# Mutating an antibody Fv against the antitoxin HigA

The target was the antitoxin HigA from Eubacteriales: MDDLKRHLQESLNDPAFRKVWAETEPEYQVVRQLIATRLNKGLTQKELAKLVGTTQSTIARIENGGQNVSIRTLSKLASALESEVKITLQPR

The starting Fv (chains numbered sequentially and prefixed H: and L:, with target residues unprefixed) was: VH: QVQLVQSGAEVKKPGSSVKVSCKASGGSFRYHEIHWVRQAPGQGLEWMGGIYPSEGTTDYNQRFKGRVTITADESTSTAYMELSSLRSEDTAVYYCARLGPSGNEEDSLGYWGQGTLVTVSS VL: DIVMTQTPLSLSVTPGQPASISCRSSQSLLGFDDDNYLHWYLQKPGQSPQLLIYFASNRASGVPDRFSGSGSGTDFTLKISRVEAEDVGVYYCMQEPTDPLTFGQGTKLEIK

Folding the sequences together gives this model.
Amino acid sequence: MDDLKRHLQESLNDPAFRKVWAETEPEYQVVRQLIATRLNKGLTQKELAKLVGTTQSTIARIENGGQNVSIRTLSKLASALESEVKITLQPR
Amino acid sequence: QVQLVQSGAEVKKPGSSVKVSCKASGGSFRYHEIHWVRQAPGQGLEWMGGIYPSEGTTDYNQRFKGRVTITADESTSTAYMELSSLRSEDTAVYYCARLGPSGNEEDSLGYWGQGTLVTVSS
Amino acid sequence: DIVMTQTPLSLSVTPGQPASISCRSSQSLLGFDDDNYLHWYLQKPGQSPQLLIYFASNRASGVPDRFSGSGSGTDFTLKISRVEAEDVGVYYCMQEPTDPLTFGQGTKLEIK
Repeated sequence: MDDLKRHLQESLNDPAFRKVWAETEPEYQVVRQLIATRLNKGLTQKELAKLVGTTQSTIARIENGGQNVSIRTLSKLASALESEVKITLQPR
Repeated sequence: QVQLVQSGAEVKKPGSSVKVSCKASGGSFRYHEIHWVRQAPGQGLEWMGGIYPSEGTTDYNQRFKGRVTITADESTSTAYMELSSLRSEDTAVYYCARLGPSGNEEDSLGYWGQGTLVTVSS
Repeated sequence: DIVMTQTPLSLSVTPGQPASISCRSSQSLLGFDDDNYLHWYLQKPGQSPQLLIYFASNRASGVPDRFSGSGSGTDFTLKISRVEAEDVGVYYCMQEPTDPLTFGQGTKLEIK
């Protein structure tokens, strides 16, 4: 997790890389934003888990992208992070 | 295959401390919670606390807070539980465990160590 | 603390017959993500506990399909469709994520 997160944050400083990610990986986009939002609030996975009443391992599975996260679950995570979920469908 | 191998049995006097080790092999160490559970002779299971090595975060059962310290050393893939101010009622088998699924399914199977008998007697 | 109550505390079963073990929690175990945070373990004589069922109904790897779990909220059941000699031991339910993590008192399964 930490090594992947650091690598992703370094790659996201590249505007060309950032554009490709935004166009091709919606599920990865959600996970990446969740991780960034949690870190921006200064919370560990364990602390976020306590806020929503789950386990650290469940937060880790969600952030690793290993399971499909429902919009309801994402909204509860966002609320615990004092954040809103906004979803836009872009015509291609 | 994941294995949790614990240190050997110990005999202790009341008032002393014991430190039990739990070495993980065959999988990732830092991304899986390690919990400590004890079982007194003829009794059920009692959770003592746990640690998530990647973040260093710990949880303790309040019954044991102040007497239990749980740590992890990533360089040796080893978790430790130290119980201080031992009493005769602390005589038990102490287990380390990954209690439930964690991470992806291959890494998330629950695994228990073989147990460490700690006997507290005068 | 969430109290986990198992019934029966002991049962004796003729080989090949079914067995059913109940676990009741003092509070709902339905989580924010709609999973039930309830796990079942078996401790065979002289062994460490082993995971049987996680999140109420999912069999752990290598667990025979004669074991099944069900239930939601506060009421959970472990069933063995045909008991075999190797199934003897003590069965525990456990809840997470509420601190302290708590186990049921155990159900001892014996063969008649």

All structures and binding outcomes here were computed predictions, not experimental measurements.

## 1. H:E55→L

For binding to the target, H:E55→L was predicted to be strongly detrimental. In the starting design, this CDR-H2 glutamate lay against T44 and Q45 and hydrogen-bonded to the backbone of Q45 and K46. With leucine, the binder could not be placed reliably. A hydrocarbon side chain cannot accept hydrogen bonds from backbone amides, which may explain the loss. The starting design remained the incumbent, the best so far and the parent of the next mutant.

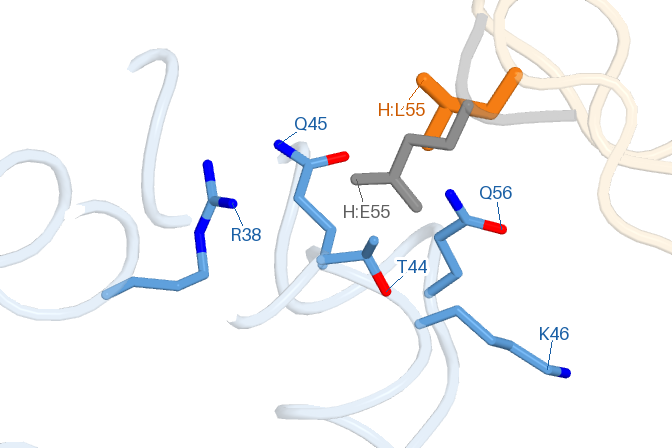
H:E55→L near T44, Q45 and K46, with the old side chain gray, the new one orange and target residues blue. Dashes in these pictures mark polar contacts in a single prediction; a bond that most other predictions lack is treated as absent in the text.

## 2. H:E55→F

Computationally, the mutant carrying H:E55→F bound far less favorably than the incumbent. Phenylalanine offered a broader surface for packing against T44 and Q45, but no dependable binding geometry emerged. The failure of both aliphatic and aromatic replacements suggested that hydrophobic bulk could not stand in for the glutamate's polar contacts.

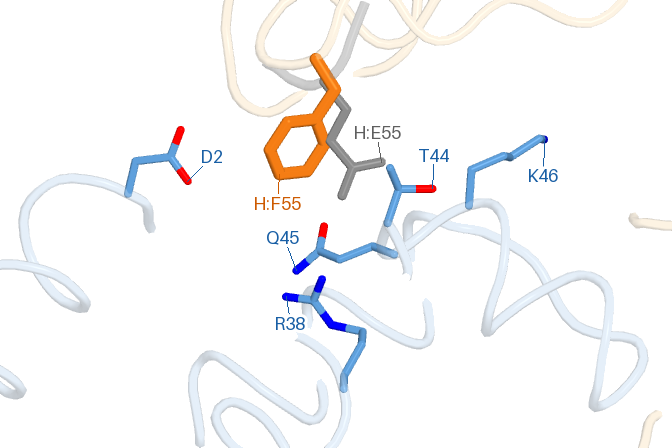
H:E55→F, laid onto the incumbent's pose, near R38, T44, Q45 and K46.

## 3. L:F32→R

For L:F32→R, the model expected binding to fall sharply. The CDR-L1 phenylalanine nestled among V52, T54, T73, K76 and L77, while its backbone hydrogen-bonded to K76. The arginine mutant had no trustworthy placement. This largely nonpolar patch probably suited a ring much better than a charged group, which is costly to bury and could be repelled by K76.

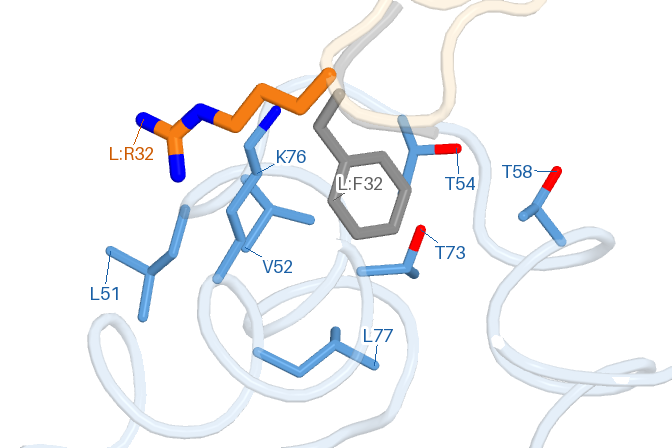
L:F32→R, laid onto the incumbent's pose, among V52, T54, T73, K76 and L77.

## 4. H:G103→A

With H:G103→A, the complex was predicted to be about as stable as before. The CDR-H3 glycine only grazed S57 and R61, whereas alanine rested against A60. The loop apparently had room for a methyl group but gained little from it, and glycine was retained.

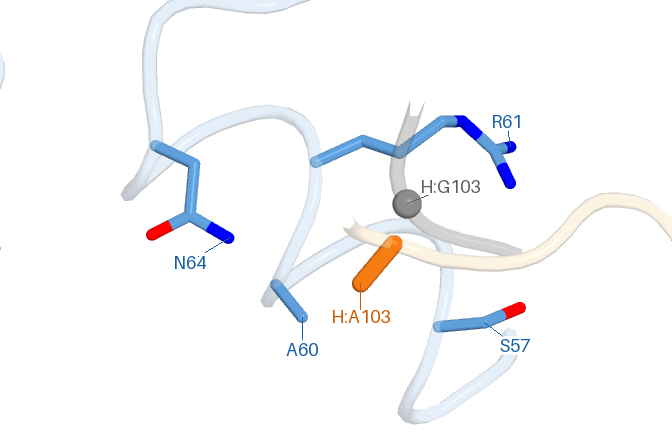
H:G103→A beside S57, A60, R61 and N64.

## 5. H:Y31→V and H:E33→F

Together, H:Y31→V and H:E33→F were beneficial for predicted binding. In CDR-H1, H:Y31 had made no consistent contact, while the valine lay against N64 and hydrogen-bonded to it through its backbone. H:E33 had formed a salt bridge with K46 and touched Q56. The phenylalanine gave up that bridge and covered Q56 and S57.

The binder also shifted on the target. H:E55 gained a salt bridge with R38 and lost its bond to the K46 backbone, while H:Y52 left Q56 to pack against Q45 and A60. Better packing or the new seating could have supplied the gain, and neither mutation could be credited alone. Both were carried forward in the new incumbent.

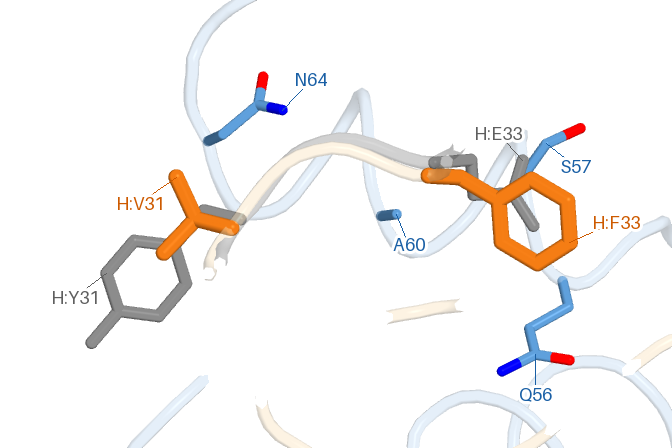
H:Y31→V and H:E33→F near Q56, S57, A60 and N64, with the old binder laid onto the new pose.

## 6. H:E55→Q and L:D33→A

In the computation, the mutant carrying H:E55→Q and L:D33→A bound much less favorably than the incumbent. H:E55 had paired with R38 and contacted T44 and Q45, and L:D33 in CDR-L1 had leaned on T73. The mutant's position on the target was uncertain. Glutamine keeps the shape of glutamate without its charge, so a need for the carboxylate would fit every H:E55 replacement, although the alanine might also have contributed.

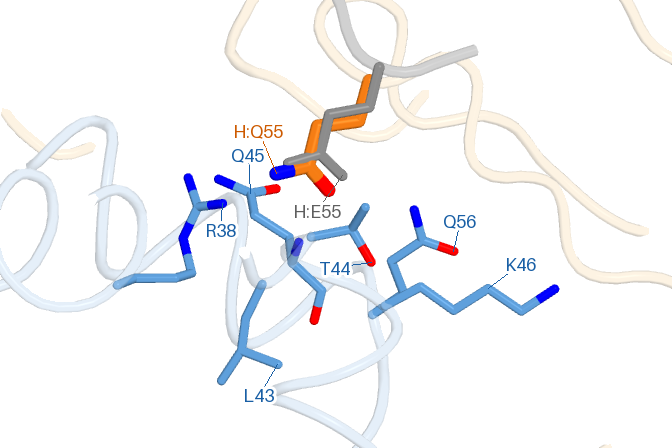
H:E55→Q, laid onto the incumbent's pose, near R38, T44 and Q45.

## 7. H:S102→T

For H:S102→T, binding was expected to hold. Serine and threonine alike only brushed G66 from CDR-H3. The extra methyl group seemed to find nothing to pack against, and the incumbent stood.

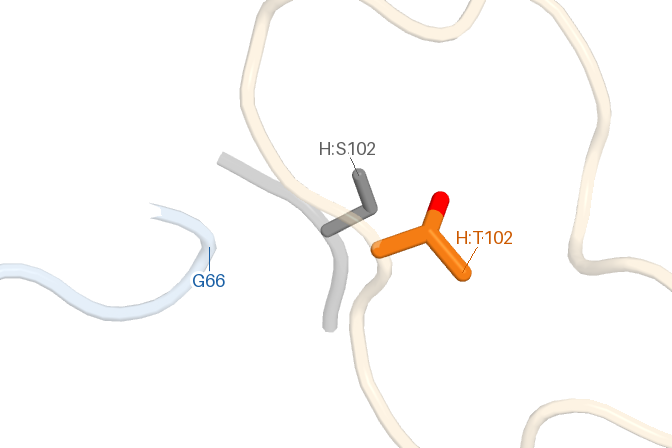
H:S102→T beside G66.

## 8. H:G100→Q

Once the binder acquired H:G100→Q, the modelled complex was less stable. The CDR-H3 glycine had scarcely reached R61. Glutamine hydrogen-bonded to that arginine and lay along it, but neighboring H:P101 lost its own packing there. The new contact may have displaced a better one, or the loop may have needed glycine's backbone freedom. The mutation was dropped.

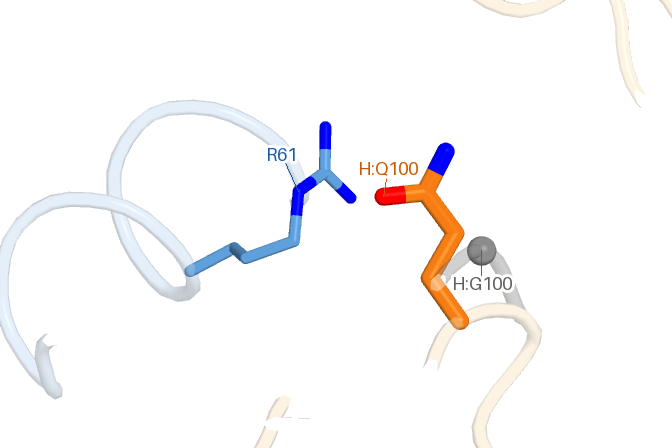
H:G100→Q beside R61, with the old binder laid onto the new pose.

## 9. L:P97→V

For binding to HigA, L:P97→V was predicted to be beneficial. Both residues made only glancing contact with G53, T54 and T55 from CDR-L3, so local contacts did not explain the gain. Elsewhere, the H:L99 backbone gained a hydrogen bond to R61, while backbone bonds from L:F32 to K76 and from L:E96 to T55 disappeared. Removing proline's constraint perhaps let the loops settle differently. This mutant became the incumbent.

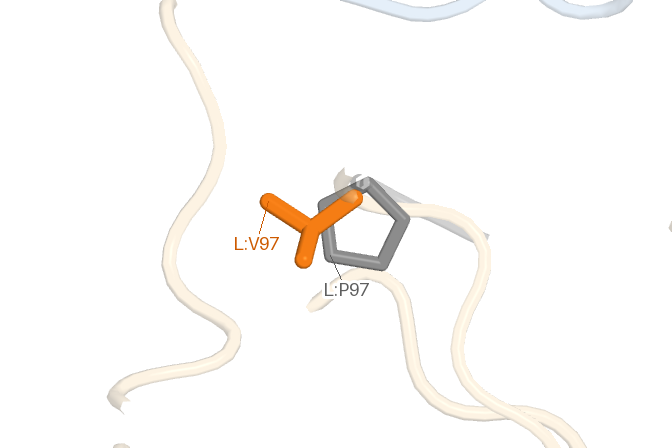
L:P97→V, with no target residue close enough to be drawn.

## 10. H:Y52→T

Computationally, the mutant carrying H:Y52→T bound more favorably than the incumbent. The CDR-H2 tyrosine had hydrogen-bonded to Q45 and packed against Q45 and A60. Threonine kept the Q45 interactions, let go of A60 and added a hydrogen bond to Q56. A short hydroxyl-bearing side chain seemed to fit these glutamines better than a long ring.

Other contacts moved too. H:T57 now bonded to Q56 through its backbone instead of its side chain, and L:F32 reached I62 and recovered its bond to K76. H:E55 lost its packing with T44, and H:T58 its backbone bond to K46. The threonine was carried forward.

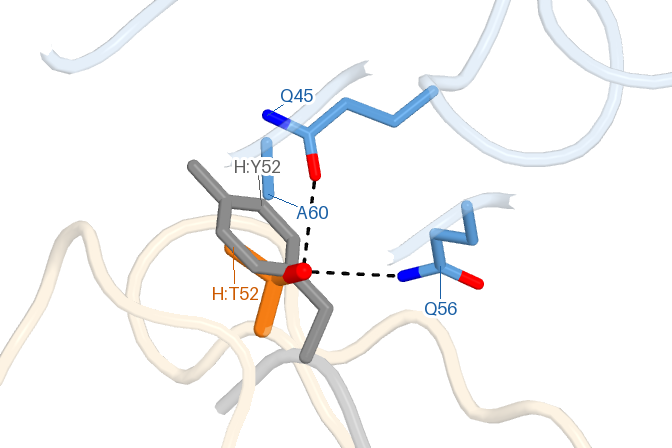
H:Y52→T near Q45, Q56 and A60.

## 11. H:F33→G

For H:F33→G, the model expected a steep fall in binding. The ring had covered Q56 and S57, whereas glycine made no lasting contact, and a new hydrogen bond from H:T57 to Q56 did not compensate. Removing the side chain probably left a gap and loosened CDR-H1. This argued for bulk here, without showing that phenylalanine alone beat the original glutamate.

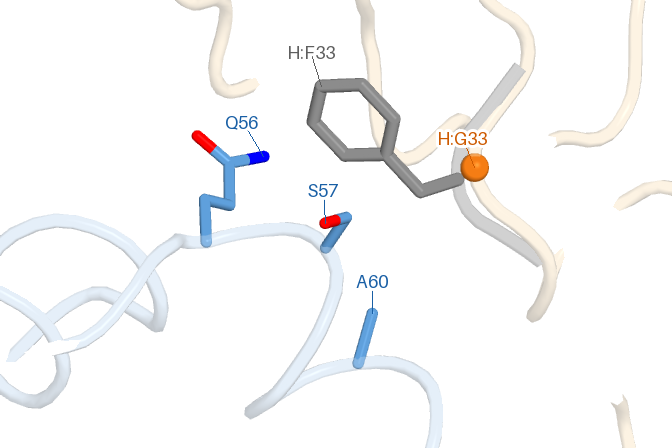
H:F33→G near Q56, S57 and A60.

## 12. H:S102→T

With H:S102→T, now made on the updated incumbent, the predicted stability was again about the same. Either residue merely skimmed G66. H:T58 regained its backbone hydrogen bond to K46 without evident benefit, and serine stayed.

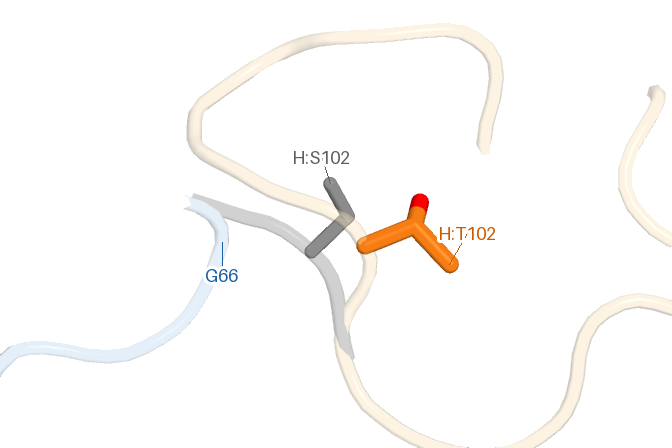
H:S102→T next to G66.

## 13. H:S102→Q and L:D33→Q

The pair H:S102→Q and L:D33→Q was detrimental to predicted binding. H:Q102 remained peripheral, trading a faint contact with G66 for faint ones with R61 and N64. L:D33 had hydrogen-bonded to Q67 and rested on T73. L:Q33 packed against both and hydrogen-bonded to T73 and the backbone of N68 and S70, while L:D35 took up a bond to Q67.

The richer network did not explain the decline. Losing the negative charge or immobilizing long side chains might have outweighed it, but the mutations were not separated. Neither was kept.

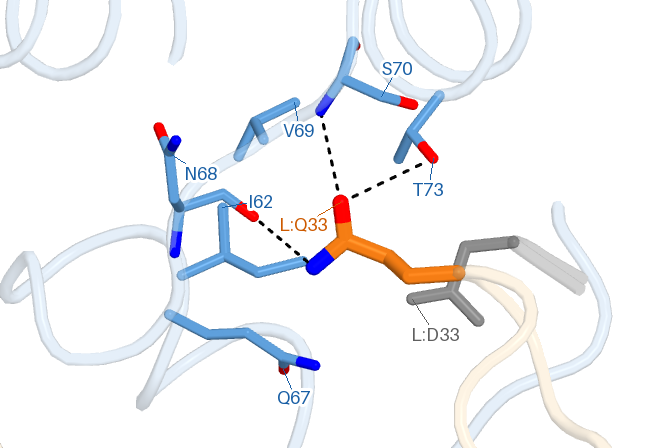
L:D33→Q near Q67, N68, S70 and T73.

## 14. L:L101→Y

As modelled, the mutant carrying L:L101→Y bound comparably to the incumbent. The CDR-L3 leucine hardly met T55 and S57, whereas tyrosine pressed on both and hydrogen-bonded to the side chain and backbone of S57. H:D59 gained packing with K46 and L:E96 a backbone bond to T55, but L:D99 lost its packing with T55. The cost of stripping water from polar groups may have offset the gains, and leucine was retained.

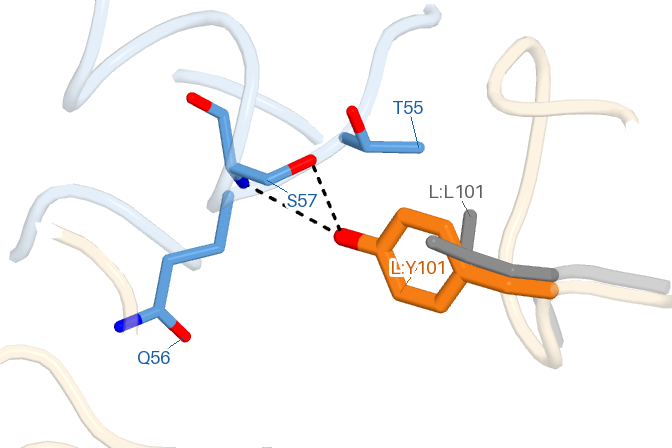
L:L101→Y beside T55, Q56 and S57.

## 15. H:S102→N

For H:S102→N, the model expected binding to hold. Asparagine replaced the marginal G66 contact with a hydrogen bond to N64. At the edge of an interface, such a bond competes with water, which could explain its negligible effect. The incumbent was unchanged.

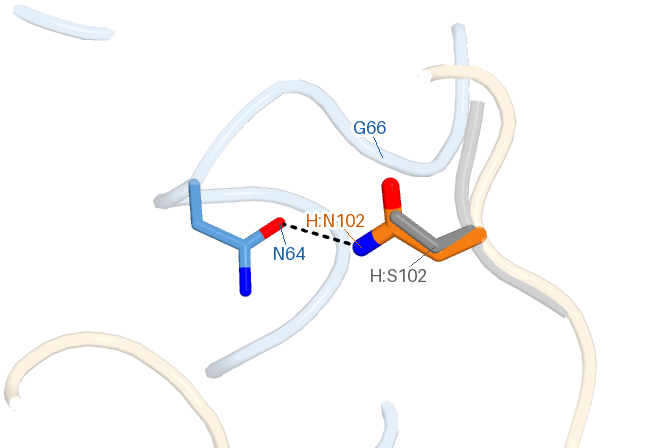
H:S102→N near N64 and G66.

## 16. H:P101→E and L:D33→N

With H:P101→E and L:D33→N, the complex was predicted to be less stable. The CDR-H3 proline had packed against R61 and bonded to it through its backbone. Glutamate, despite its complementary charge, formed no salt bridge and only skirted R61, G66 and Q67. L:N33 stayed on T73 but lost the bond to Q67, and L:F32 no longer packed against I62. Either mutation could have caused the decline, and both were discarded.

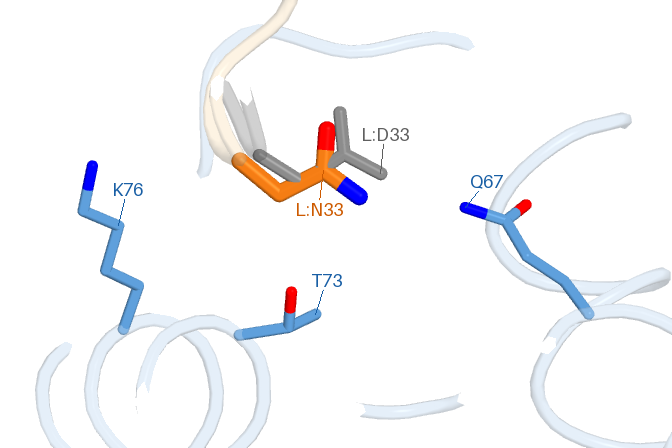
L:D33→N near Q67, T73 and K76.

## 17. H:D59→R

For binding to the target, H:D59→R was computed to be highly detrimental. The CDR-H2 aspartate had formed a salt bridge with K46, while arginine just grazed Q56. Packing of H:T52 with Q45 and of L:D99 with T55 also vanished, and new hydrogen bonds from H:T57 to Q56 and from the H:T58 backbone to K46 did not rescue the mutant. The charge reversal probably turned attraction to K46 into repulsion.

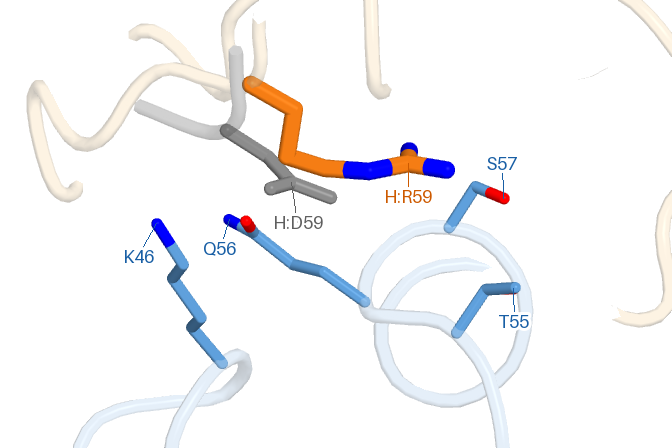
H:D59→R near K46, T55, Q56 and S57.

## 18. H:T57→S

Computationally, the mutant carrying H:T57→S bound about as well as the incumbent. The CDR-H2 threonine lay against K46 and Q56. Serine touched T44 instead, kept the backbone bond to Q56 and added a side-chain bond to it. The methyl group appeared dispensable, but its removal offered no advantage and was not carried forward.

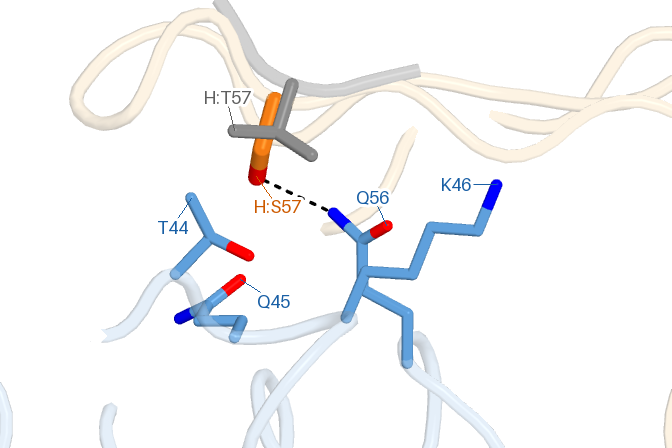
H:T57→S among T44, Q45, K46 and Q56.

## The final design and what HigA wanted

The best design combined H:Y31→V, H:E33→F, H:Y52→T and L:P97→V. It was predicted to bind far better than the starting Fv, with a confidently modelled interface.

Its sequence was: VH: QVQLVQSGAEVKKPGSSVKVSCKASGGSFRVHFIHWVRQAPGQGLEWMGGITPSEGTTDYNQRFKGRVTITADESTSTAYMELSSLRSEDTAVYYCARLGPSGNEEDSLGYWGQGTLVTVSS VL: DIVMTQTPLSLSVTPGQPASISCRSSQSLLGFDDDNYLHWYLQKPGQSPQLLIYFASNRASGVPDRFSGSGSGTDFTLKISRVEAEDVGVYYCMQEVTDPLTFGQGTKLEIK

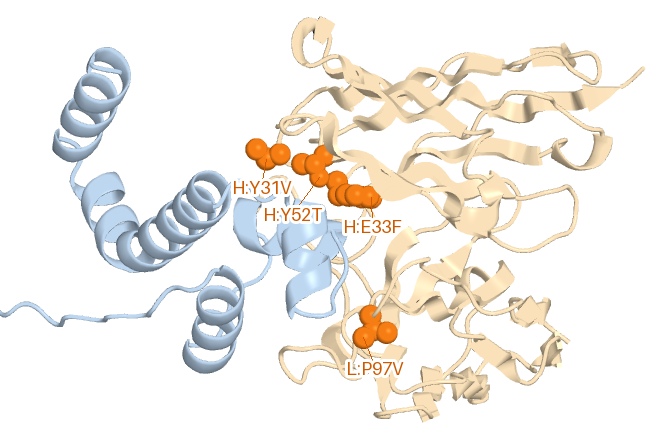
The final complex, with the target pale blue, the binder pale orange and the side chains that differ from the start as orange spheres.

The predictions favored acidic CDR-H2 residues facing the target's basic ones: glutamate at H:55 for R38 and the Q45 backbone, and aspartate at H:59 for K46. They also favored aromatic packing, with L:F32 in the patch around V52, I62 and L77, and H:F33 over Q56 and S57.

Around these anchors, they preferred a compact threonine at H:52 for Q45 and Q56, valine at L:97 and, in company with H:F33, valine at H:31 by N64. Glycine at H:100 suited the loop beside R61. Support for proline at H:101 and aspartate at L:33 was weaker, coming only from double mutants. Small polar residues were interchangeable at H:57 and H:102, and alanine at H:103 and tyrosine at L:101 were tolerated.

The predictions argued against making H:55 hydrophobic, reversing the charge at H:59, putting arginine into the nonpolar patch or stripping the side chain from H:33. Extra hydrogen bonds alone were a poor guide, since several mutants gained them with no rise in predicted binding.